Interviewer: What is the target, and where is the site?

Designer: It is a pyridoxamine 5'-phosphate oxidase family protein from Trebonia sp., possibly just one domain. The site spans strands, helices and loops, with aromatic and charged side chains.

Interviewer: The target sequence is: MALLDVARGDDRHTAERLTAEPVIWLGTVRPDGRPHHVPVWFAWHDPLVLIFSMPNTAKVRNMRVSPAVSLSLDSADGGRDIVLAEGRATLVTRADQHPHFLAAKFREKYAQSLDDTSFEQWRATFSQPLLIHVQRITAWTRTATGVAYRVVP

The starting minibinder is: MKKKNKKLIKKLKGKVSKETRIKLQALVGESDPSGPDLSKEEIKKIFEEAEKNVKKDGLKILKEFKKEFFK

Modelled complex:
Amino acid sequence: MALLDVARGDDRHTAERLTAEPVIWLGTVRPDGRPHHVPVWFAWHDPLVLIFSMPNTAKVRNMRVSPAVSLSLDSADGGRDIVLAEGRATLVTRADQHPHFLAAKFREKYAQSLDDTSFEQWRATFSQPLLIHVQRITAWTRTATGVAYRVVP
Amino acid sequence: MKKKNKKLIKKLKGKVSKETRIKLQALVGESDPSGPDLSKEEIKKIFEEAEKNVKKDGLKILKEFKKEFFK
């Protein structure tokens, strides 16, 4: 069930940013409860985010003990265009357990950002898929009269 | 601070395996912005493997990269 109603101009803008932006910041919780925050490549299909990670990273270790995650895009328009999200992460343990269409979308988004390496070679190194089910989006968008504030659902 | 590392990684093309180059790029966020949230031990392993497998004509470049990374 989608979180954003793309018939609304503000939700359509948020969806467009999530589709097009190359980087999102991922917040995770360490085993001792301290926050951890890293930028990642990602693919969006409401309400899912797919990330591929190197397996021996802090974000992967954190997700093994706590599925709570946050996501944020860089602010834009002098702080008037903001996308924040929170949700729950799953470490995908088999290649056939994540949505094939979302993996294809990730490949399409990033294959041209690789130099002389194929996506398959990159993917073999970034071998741990992370699937995030987003539960809430909070956004600010520019309107004709100022800034609209939106929380979904 | 990362401009020199980008130049050095380009010079390593063909002198280390593609897997090694991908890992070095990840350490400095060049083609993958995730940055290194690897442990010190895993970073050390990446450099050890790179040094073990680098072609002779890439060794100076790799050592300069390592020096800049830890600077």

How do they meet?

Designer: The binder's second helix lies against target residues 115 to 126, and the following loop reaches target residues 36 to 41 and 54 to 59. All structures and binding effects here are computed estimates, untested by experiment.

Interviewer: What does the first trial, R21I/S34N, do?

Designer: Predicted binding is about the same, so the start remains the working design. Binder position 21 loses its salt bridges to target Asp115 and Asp116, while position 34 trades a backbone hydrogen bond with target Pro39 for contact with Phe126.

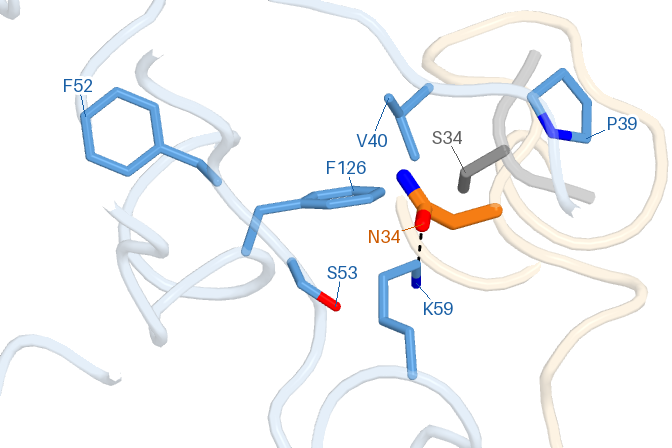
S34N near target Pro39 and Phe126, with the old side chain gray, the new one orange and target residues blue. The close-ups each come from a single predicted structure, whose polar contacts are dashed; some don't hold up in repeat predictions, and the text doesn't count them.

Interviewer: And E19V/P33E?

Designer: It is far less likely to bind, by the model, and has no reliable placement. Binder Glu19 only grazes target Thr125, but Pro33 nestles against target Val23, Pro39, Val40 and Trp41. A charge on that nonpolar patch is the likelier culprit.

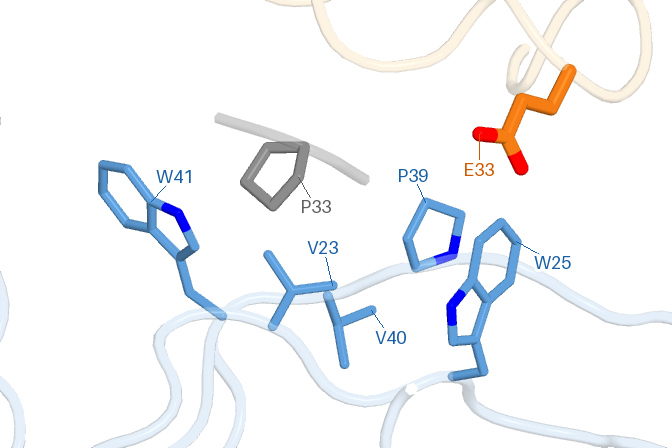
P33E overlaid on the earlier pose, near target Val23, Pro39, Val40 and Trp41.

Interviewer: What about P33D/D37A?

Designer: It is predicted to bind far worse, again without a trustworthy pose. Besides replacing the proline, it removes binder Asp37's carboxylate, which forms a salt bridge with target Lys59 in the working design. Either loss could be responsible.

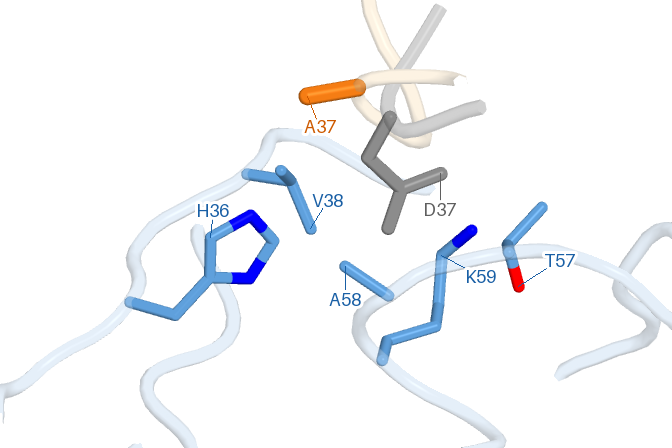
D37A overlaid on the earlier pose, near target His36, Ala58 and Lys59.

Interviewer: How does K18M/E30L fare?

Designer: It is predicted to bind better and becomes the working design. Binder Met18 meets target Gln121 as the lysine does, and Leu30 brushes target Ser113, though binder Arg21 loses its bridge to Asp115. Removing Glu30 may ease repulsion near the target's acidic loop, but neither substitution is isolated.

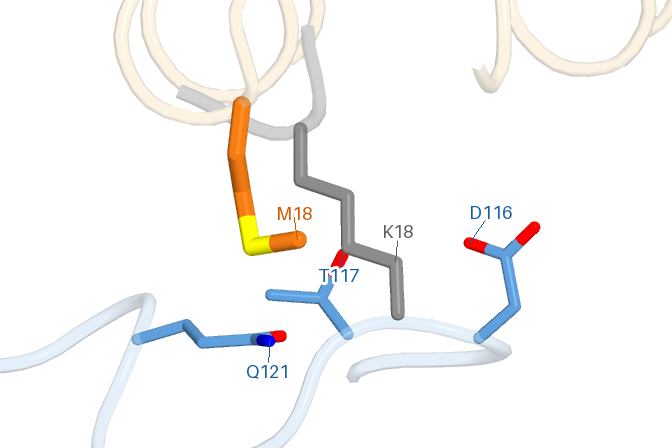
K18M beside target Asp116, Thr117 and Gln121.

Interviewer: What happens with P33L?

Designer: By the model, it is less likely to bind. Leucine keeps only target Pro39 from the proline's patch, and binder Ser31 and Ser34 lose hydrogen bonds to target Trp122 and Pro39. Being nonpolar seems insufficient; proline's ring probably also shapes the loop.

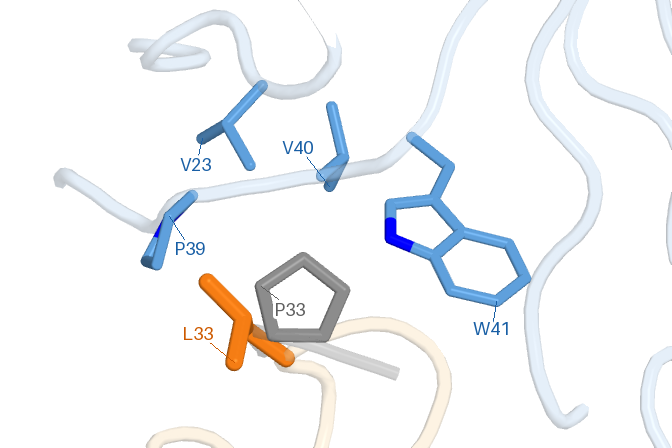
P33L beside target Val23, Pro39, Val40 and Trp41.

Interviewer: And E19K/T20S?

Designer: Predicted binding is essentially unchanged, so the working design stays. Binder residue 19 skims target Thr125 with either charge, and residue 20 has no lasting contact in either form.

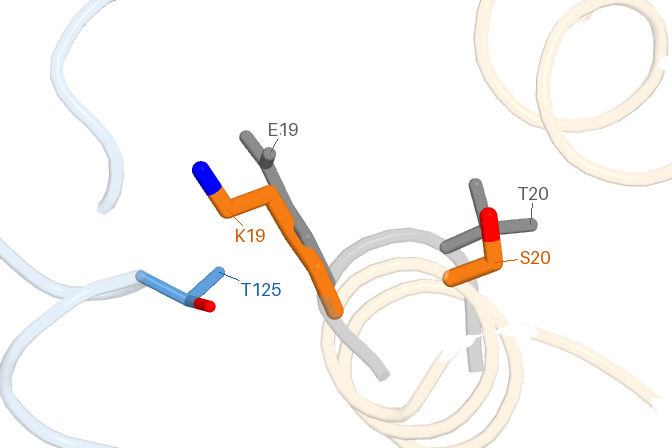
E19K and T20S near target Thr125.

Interviewer: What does D32G do?

Designer: It is about as likely to bind, by the model, and is not kept. Glycine gives up the aspartate's contact with target Phe126 and grazes Trp41. Binder Ser34 picks up Phe126, perhaps compensating, while losing its backbone bond to Pro39.

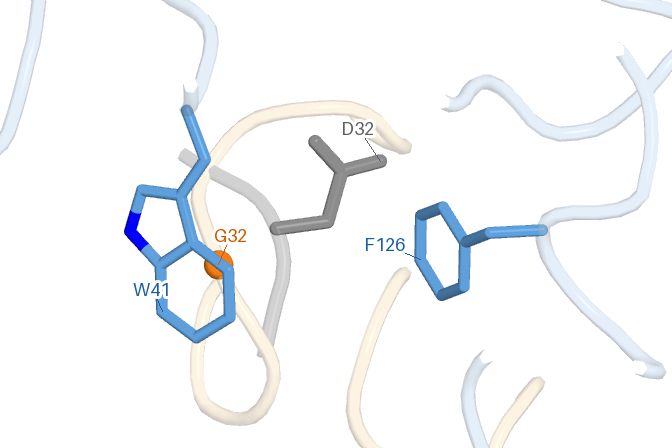
D32G near target Trp41 and Phe126.

Interviewer: How about K23L/D32L/S34N?

Designer: That is predicted to bind far worse. Binder residue 23 still meets target Thr125, but Leu32 leaves Phe126, Asn34 lacks the serine's hydrogen bonds to Pro39 and Lys59, and binder Ser31 loses its bond to Trp122. The loop may be unsettled, though S34N is tolerated in the first trial and no substitution can be singled out.

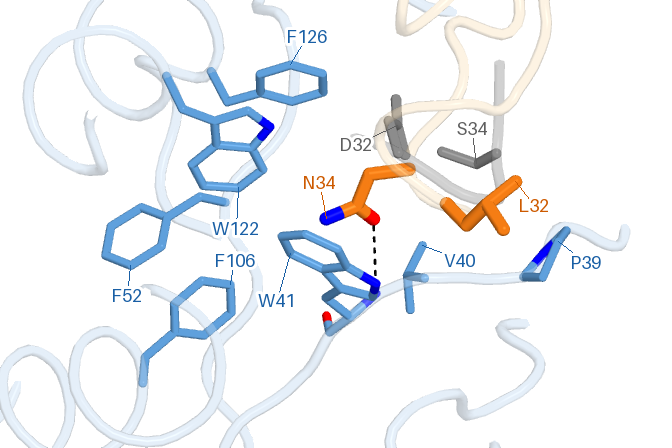
S34N and D32L near target Pro39, Trp41, Trp122 and Phe126.

Interviewer: And Q25L/E42R?

Designer: The model makes it much less likely to bind. Binder residue 25 has only faint contacts before and after, while Arg42 loosens the glutamate's contact with target Asn56. Repulsion from nearby target Arg61 is plausible, but the leucine may contribute too.

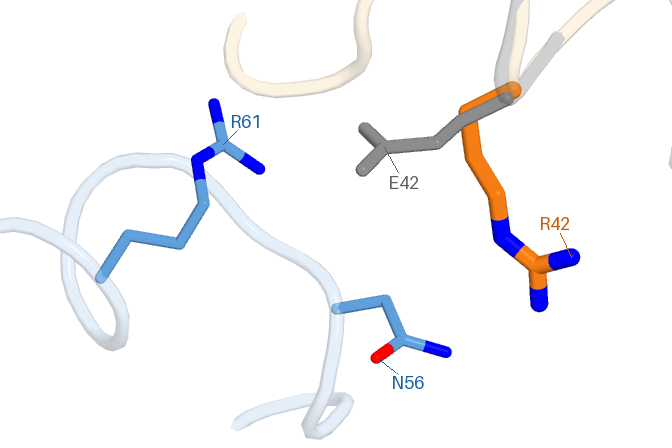
E42R near target Asn56 and Arg61.

Interviewer: What comes of I22M/P33E/D37Q?

Designer: It is predicted to bind far worse, with no dependable pose. It alters binder Ile22, which rests against target Trp122 and its neighbours, puts a charge at position 33, and removes the charge that pairs with target Lys59. Their separate costs are unknown.

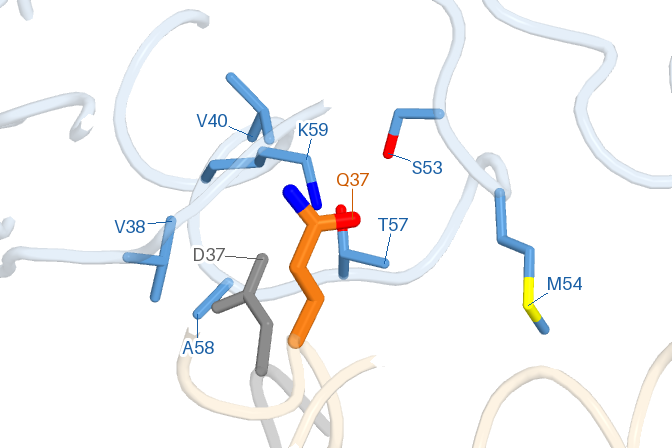
D37Q overlaid on the earlier pose, near target Thr57, Ala58 and Lys59.

Interviewer: What does S31V do?

Designer: It is more likely to bind, by the model, and is carried forward. Valine keeps the backbone hydrogen bond to target Trp122 and adds side-chain contact with Leu114 and Trp122. Covering that hydrophobic surface probably explains the gain.

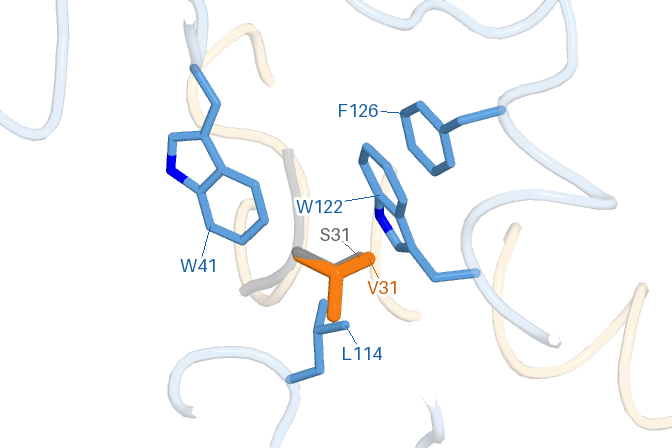
S31V beside target Leu114 and Trp122.

Interviewer: And I22V?

Designer: Predicted binding holds about level, and isoleucine stays. The shorter valine loses target Thr117 and Gln121 but retains Trp122, Thr125 and Phe126, suggesting that these are enough.

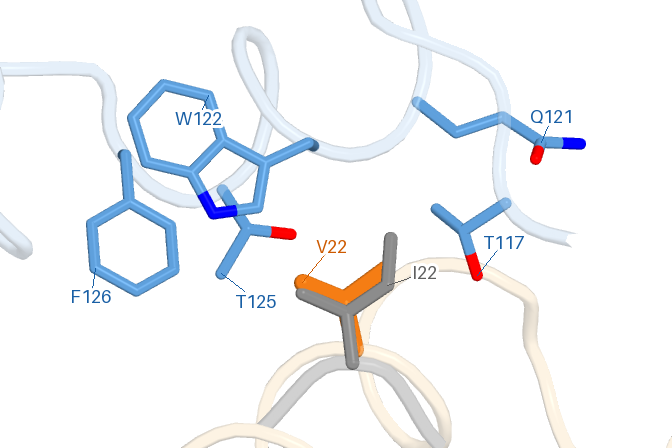
I22V among target Thr117, Gln121, Trp122, Thr125 and Phe126.

Interviewer: How does R21Y/A26V/E42A fare?

Designer: It is predicted to bind much worse. Binder Tyr21 replaces a salt bridge to target Asp116 with a hydrogen bond, Val26 reaches Met54 as well as Phe126, and Ala42 loses a light contact with Asn56. Binder Lys23 shifts from Thr125 to Met54, so the bulkier valine may displace the helix, though that is uncertain.

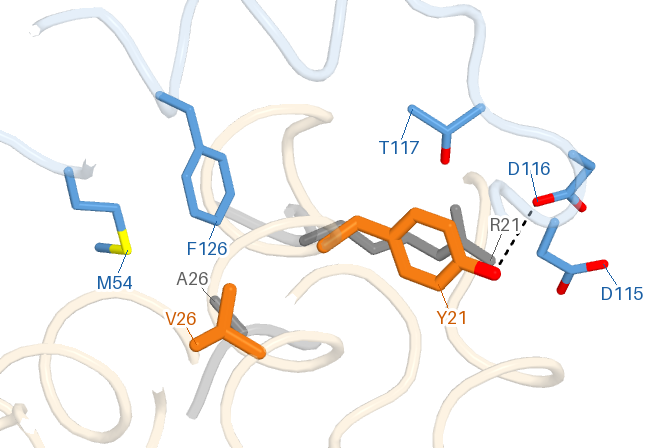
R21Y and A26V near target Met54, Asp116 and Phe126.

Interviewer: What about Q25K/S34G?

Designer: The model rates it more likely to bind, and it becomes the working design. Binder Lys25 retains the glutamine's hydrogen bond to target Thr117 and adds salt bridges to Asp115 and Asp116. Gly34 loses the serine's Val38 contact and backbone bond to Pro39. Either charge pairing or glycine's flexibility could help.

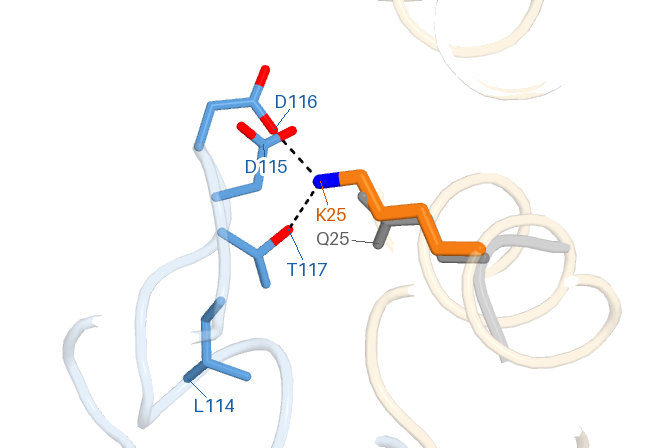
Q25K beside target Asp115, Asp116 and Thr117.

Interviewer: And R21M/D32E?

Designer: It is predicted to bind about equally well and is not adopted. Binder Glu32 meets target Phe126 as the aspartate does. Met21 makes no steady contact, and binder residues 13, 21 and 25 lose their bridges to target Asp116, which therefore seem dispensable.

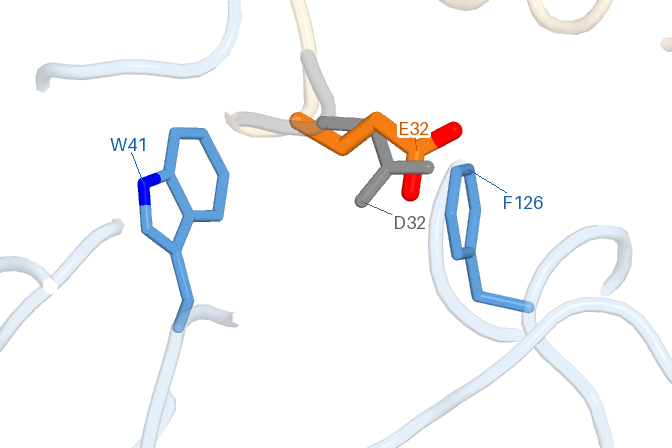
D32E near target Trp41 and Phe126.

Interviewer: What does I9L/K25M/K55T do?

Designer: It is predicted to bind better and is kept. Binder Met25 lies against target Asp115 and Thr117 in place of the lysine's salt bridges and hydrogen bond, while binder Lys6 now pairs with Asp115. Binder positions 9 and 55 have no steady target contact before or after. The credit cannot be divided, but position 25 evidently needs no charge.

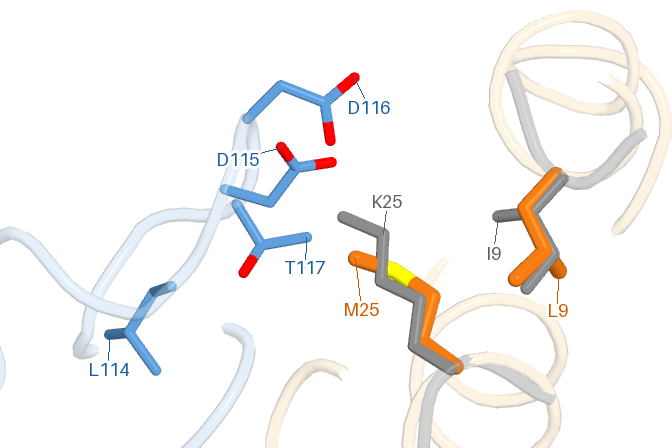
K25M and I9L, with target Asp115, Asp116 and Thr117.

Interviewer: Which design is best overall?

Designer: That one, carrying I9L/K18M/Q25M/E30L/S31V/S34G/K55T. It is predicted to bind far better than the start, with a confidently modelled interface.

Its sequence is: MKKKNKKLLKKLKGKVSMETRIKLMALVGLVDPGGPDLSKEEIKKIFEEAEKNVTKDGLKILKEFKKEFFK

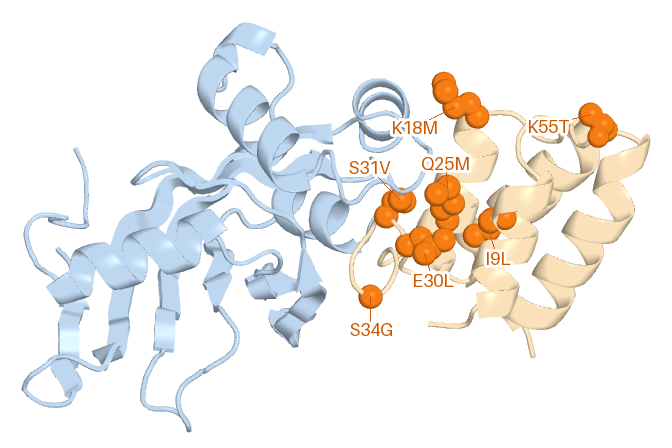
The final complex, with the target pale blue, the binder pale orange and side chains that differ from the start as orange spheres.

Interviewer: What does this target want from a binder?

Designer: The predictions favor proline at binder position 33, against target Val23, Pro39, Val40 and Trp41, and valine at 31, against Leu114 and Trp122; single substitutions support both. They also favor a branched hydrophobic residue at 22, beside Trp122. Asp37, paired with target Lys59, and Glu42, paired with Arg61, look worth keeping, though neither is changed alone.

Near the target's acidic loop, the better designs have methionine at 18, leucine at 30, and methionine or lysine at 25, and individual salt bridges to Asp115 and Asp116 appear replaceable. Binder positions 19 and 20 tolerate change, and 32 accepts glycine or glutamate. The predictions argue against replacing Pro33, especially with an acid and, more tentatively, against removing the negative charge at 37 or 42, enlarging Ala26, or combining bulkier residues at 32 and 34.